Engineer: The target is an HPr domain-containing protein from Halobacillus: MNQLSSYQITLNRPLKTNQIMKVYKTISKNGCDLYLHQNQLIADAGHLPKLLSFFLFMNKEESFVMIIDGECVDDVYDEIKGEWQDHIAESTCRRKYNEDMVENETSILV

The starting nanobody, numbered sequentially along its chain, is: QVQLQESGGGLVQPGGSLRLSCAASGTTISGNSFGWYRQAPGKERELVASILGKGLKLYAESVEGRFTISRDNVKNTLYLQMNSLKPEDTAMYYCRDDDTDSWGQGTQVTVSS

A model of the two together, with the target as the first chain:
């Protein structure tokens, strides 16, 4: 079942390199796509240099949006949240999309 | 070398419409992530709309239902259809290749009564 979800996340301190690498490894293992957005920054987490530079250049005092697209969205999100644990100040699901919406070229509000 | 050329900006009254175009060379729009960004005076540059490589579209909440991003893979051109324009849409609009961080020169959109 294809899923699409977006999450708004605020960090209370910067992620360590291994926590960022967990994102890359998790989506590679599960075959989901993951995108990160803040202001003018957009990163496809499947491209490691873009993933690393997103967290290097993001505004650490503002929230960012994480978008997960694939068949195991909840599992991917839970695994990442578990790795980031005490570095997350807030994490909320902004929107979940059903299978019909995903297959009809759904748009995400950010 | 990636080159992006925006066009279609101008002066329009509130409620009007404009269609922005971004012609790309040195890259292909199909299969890659491209977007429209805007910067109003005194503000940070912000995302307006983006098409991610697999076709997923992102929109800022402020433009929901009024703006439509699209692409023409044959012409290698990105579009932004802007309807029901408001004064707060006044900004310089930029086309961007989100994968390479390449920017166009920008096209001014001014919505004024």

Analyst: All structures and binding effects here are model predictions, and experiments might show something different.

Engineer: The first design makes L52F and G53P in the binder's CDR2, and D101E in CDR3. L52 rests on target Y35, G53 has no stable contact, and D101 forms a salt bridge with target K50.

Analyst: The combination is predicted to be advantageous and becomes the baseline. F52 reaches target I42 as well as Y35, P53 makes no lasting contact, and E101 keeps the bridge. Wider hydrophobic coverage may help, though no substitution is tested alone.

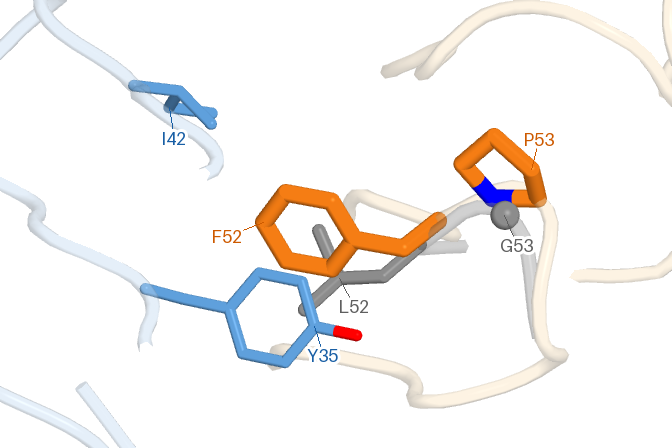
L52F and G53P near target Y35 and I42, with old side chains gray, new ones orange and target residues blue. Only one of the repeated predictions is pictured each time, with dashes for its possible hydrogen bonds; the discussion ignores those that don't recur across predictions.

Engineer: What about L56W with K57N in CDR2? L56 touches target L4, Y35 and T106. K57 lies against target S107 and makes backbone hydrogen bonds with T106 and I108.

Analyst: Predicted affinity falls sharply. W56 adds contacts with target I67, I108 and D69, but N57 leaves S107, and binder E101 loses its salt bridge. The bulky indole may shift how the nanobody sits.

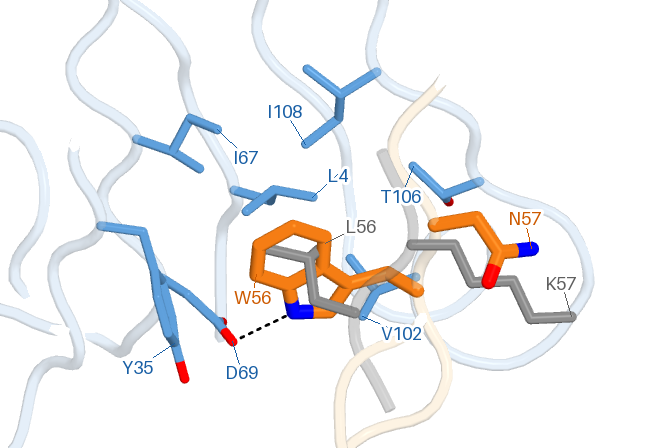
L56W and K57N with target L4, Y35, I67, D69, T106 and I108.

Engineer: Next come D98R and D99S in CDR3. D98 has a backbone hydrogen bond to target K50, which D99 only grazes.

Analyst: This is predicted to be very damaging, and no reliable binding arrangement emerges. Removing two negative charges and adding a positive one near a lysine plausibly creates repulsion.

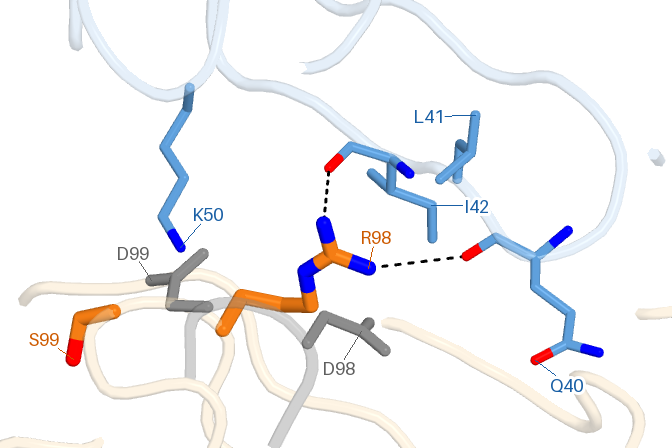
D98R and D99S near target Q40, L41, I42 and K50.

Engineer: And G55K with Y59F, both in CDR2? G55 brushes target T106. Y59 rests on target S107, its backbone hydrogen-bonded to I108 and V110.

Analyst: Predicted affinity falls. Both positions keep their contacts, while binder L56 loses target L4. Glycine may permit a loop shape that lysine disfavors, but the contacts leave the cause unclear.

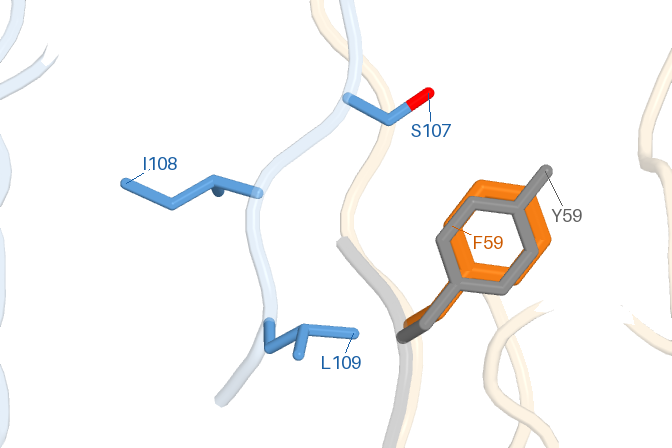
Y59F beside target S107, I108 and L109.

Engineer: Consider K57Y and L58P. K57 pairs with the backbone of target T106 and I108, and L58 nestles against target I67, I108 and V110.

Analyst: The pair is predicted to be severely damaging, leaving no trustworthy complex. Proline restricts the backbone and could distort the stretch of CDR2 that pairs with the target, although tyrosine may also contribute.

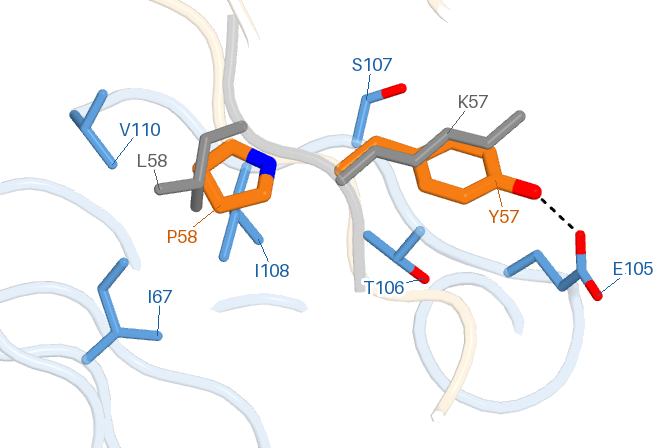
K57Y and L58P with target I67 and E105 through I108, plus V110.

Engineer: How does S50R fare with Y59D? Binder S50, in CDR2, scarcely reaches target I42, while Y59 covers target S107.

Analyst: Predicted affinity drops steeply, despite new hydrogen bonds from R50 to target H37 and from D59 to S107. Binder L47 loses I42, and K57 loses its backbone bond to T106. Arginine may crowd this partly hydrophobic patch.

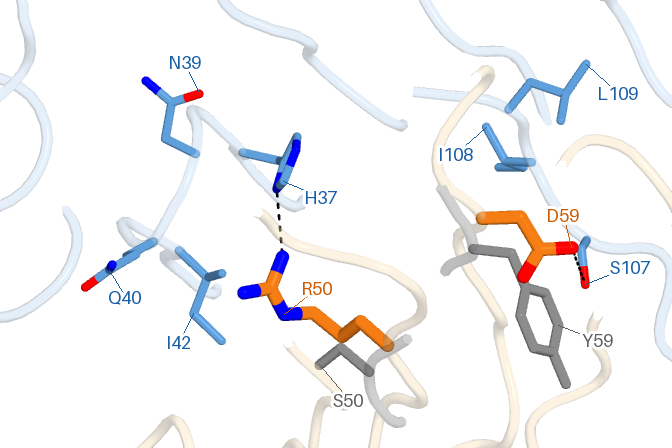
Y59D and S50R near target H37, Q40, I42, S107 and I108.

Engineer: Suppose S50R comes with L58I instead, replacing the leucine that touches target I67, I108 and V110.

Analyst: Again predicted affinity falls a long way, this time without a credible docking arrangement. Both designs containing R50 fare badly, which casts suspicion on the arginine without isolating it.

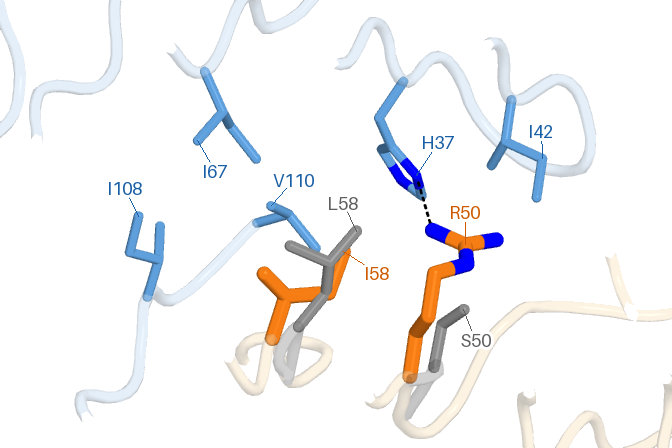
L58I and S50R with target H37, I42, I67, I108 and V110.

Engineer: Another design changes the same leucine, L58M, and adds D99S at the fringe of target K50.

Analyst: That is predicted to be damaging. M58 trades target I108 for H37 while keeping I67 and V110, and S99 stays peripheral. A more flexible side chain or the missing negative charge could be responsible.

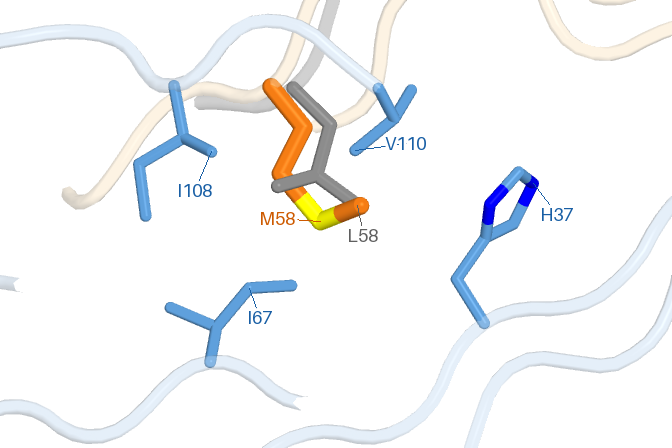
L58M among target H37, I67, I108 and V110.

Engineer: What if L56S, L58M and Y59F come together? L56 covers target L4, Y35 and T106, L58 meets I67, I108 and V110, and Y59 lies on S107.

Analyst: A large fall in affinity is predicted, and the binder's placement is uncertain. The other two substitutions already appear in weaker designs, and serine probably compounds the problem by removing hydrophobic surface.

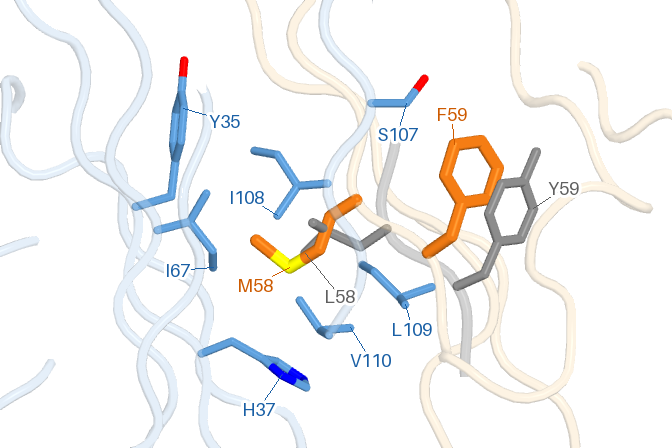
L58M and Y59F near target Y35, H37, I67, S107, I108 and V110.

Engineer: Now L58I with D98L. L58 contacts target I67, I108 and V110, and D98 bonds to target K50 through its backbone.

Analyst: Predicted affinity rises, so both enter the baseline. I58 retains I67 and V110. L98 keeps the backbone bond and adds packing against target I42, while binder D99 gains its own backbone bond to K50. Position 98 seems able to trade charge for hydrophobic contact, though the credit cannot be divided.

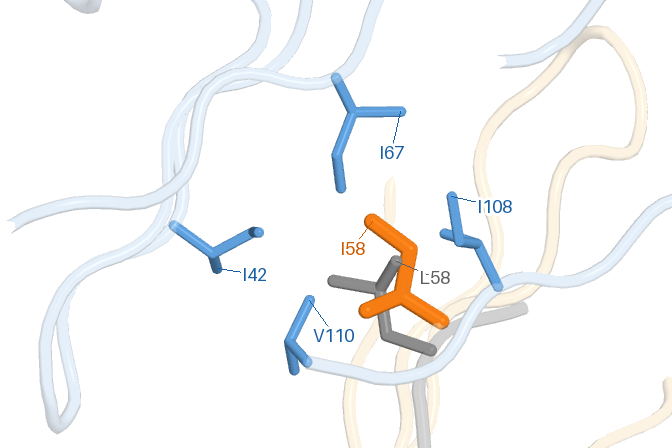
L58I with target I42, I67, I108 and V110.

Engineer: From there, what do L98M and E101M do? L98 touches target I42 and K50, and E101 pairs its charge with K50.

Analyst: They are predicted to be highly damaging. M98 keeps I42 but loses the backbone bond, M101 has no stable partner, and binder E61 loses its salt bridge to target R94. The weakened hold on K50 is a likely cause.

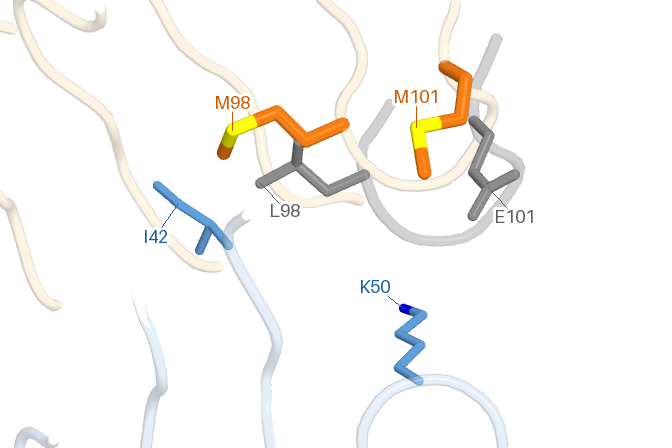
L98M and E101M beside target I42 and K50.

Engineer: Take F52L with D99G. F52 now spans target Y35, I42 and D44, and D99 has its backbone bond to target K50.

Analyst: Predicted affinity falls substantially. L52 reaches only Y35, G99 lets go of K50, and binder L56 shifts from Y35 to I108. Reduced packing and a floppier CDR3 could both matter.

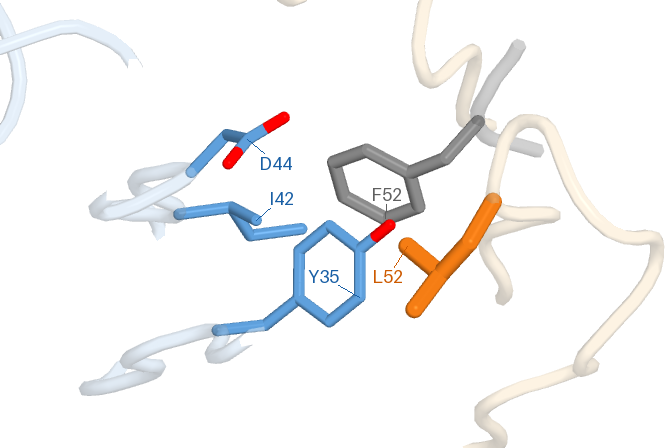
F52L near target Y35, I42 and D44.

Engineer: And F52M with P53G? The phenylalanine has those same three partners, and the proline has no steady one.

Analyst: This design is predicted to be advantageous and is the new baseline. M52 holds target Y35 and I42 but leaves D44, and G53 makes no stable contact. Methionine may fit the patch more comfortably, or glycine may relax the loop. The contacts alone don't explain the gain.

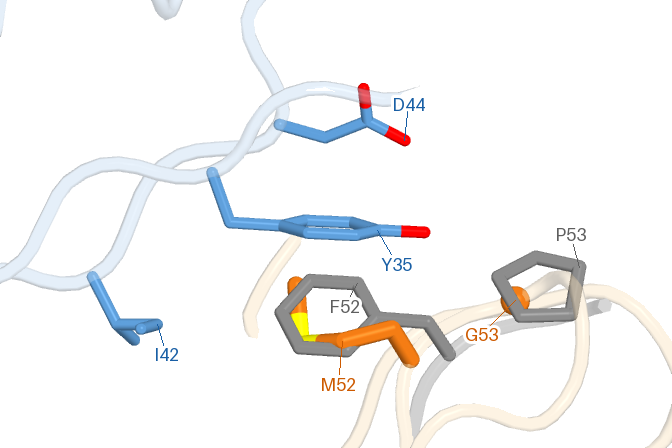
F52M and P53G with target Y35, I42 and D44.

Engineer: Next are M52F, K57L and E101D. M52 packs against target Y35 and I42. K57 has a salt bridge to target E105 alongside its backbone bonds, and E101 has one to K50.

Analyst: Predicted affinity falls. F52 regains D44 and D101 keeps its bridge, but L57 cannot pair with E105, and binder D99 loses its bond to K50. Those lost polar interactions may account for the decline.

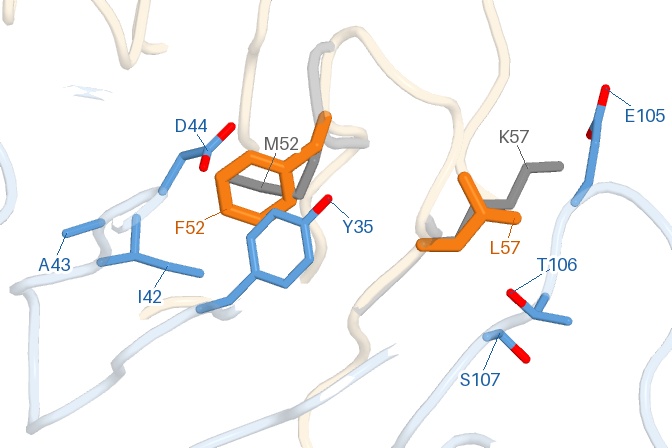
K57L and M52F near target Y35, I42, D44, E105, T106 and S107.

Engineer: What about L56A and L98V? L56 touches target L4, Y35, T106 and S107, while L98 contacts I42 and K50.

Analyst: The prediction is that they are strongly damaging. V98 preserves both contacts, but A56 keeps only Y35, and binder K57 loses its bridge to E105. Alanine probably leaves too much of the site unfilled.

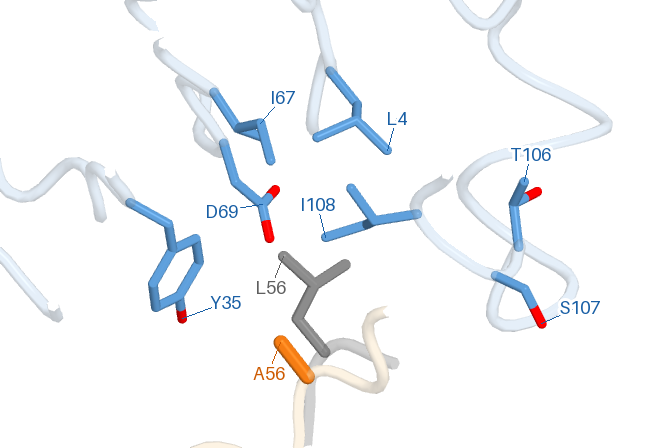
L56A with target L4, Y35, I67, T106, S107 and I108.

Engineer: How about K57H, Y59R and E101S? K57 and E101 form salt bridges with target E105 and K50 respectively, and Y59 rests on S107.

Analyst: Predicted affinity falls. R59 keeps the tyrosine's contacts, but both bridges vanish, and H57 also loses the backbone bond to target T106. Weaker charge pairing is a plausible reason.

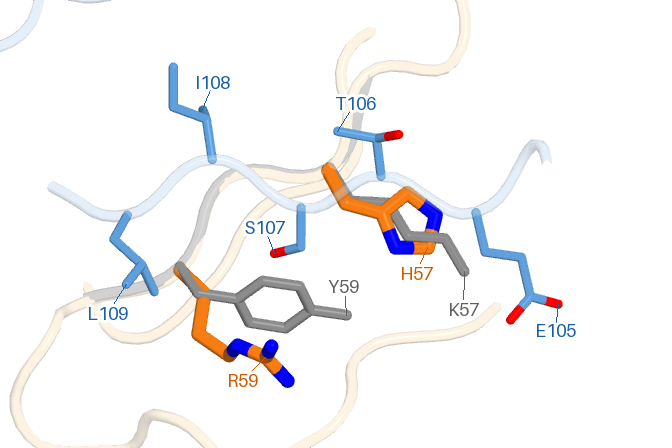
Y59R and K57H along target E105 through L109.

Engineer: Which design comes out best overall?

Analyst: The baseline carrying L52M, L58I, D98L and D101E relative to the start. Its predicted affinity is far higher, and its interface is modelled with confidence: QVQLQESGGGLVQPGGSLRLSCAASGTTISGNSFGWYRQAPGKERELVASIMGKGLKIYAESVEGRFTISRDNVKNTLYLQMNSLKPEDTAMYYCRDLDTESWGQGTQVTVSS

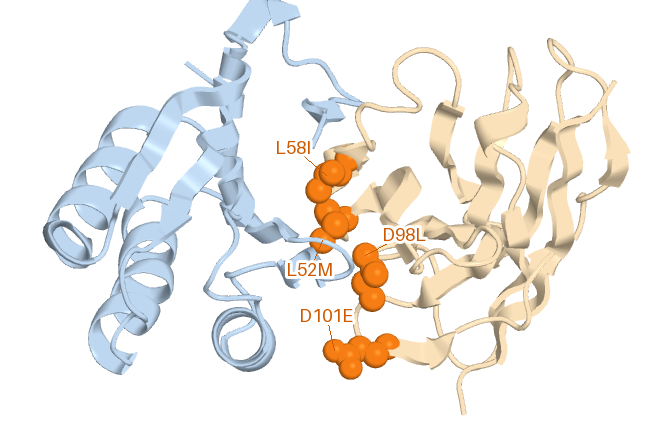
The final complex, with the target pale blue, the binder pale orange and side chains that differ from the start as orange spheres.

Engineer: So what does this target want from a binder?

Analyst: The predictions favor a CDR2 whose backbone, at positions 57 and 59, pairs with target T106, I108 and V110, keeping Y59 against S107. Around that pairing they favor moderately sized hydrophobic side chains: binder M52 across target Y35 and I42, L56 against L4 and Y35, I58 on I67 and V110, and L98 on I42.

They also favor complementary charges, with binder K54 facing target D33, K57 facing E105 and E101 facing K50, which the backbone at binder 98 and 99 also holds.

Since the substitutions come in groups, individual blame is tentative. Still, the predictions argue against arginine at binder 50 or 98, proline at 58, much larger or smaller residues at 56, and losing the charge at 57, 99 or 101.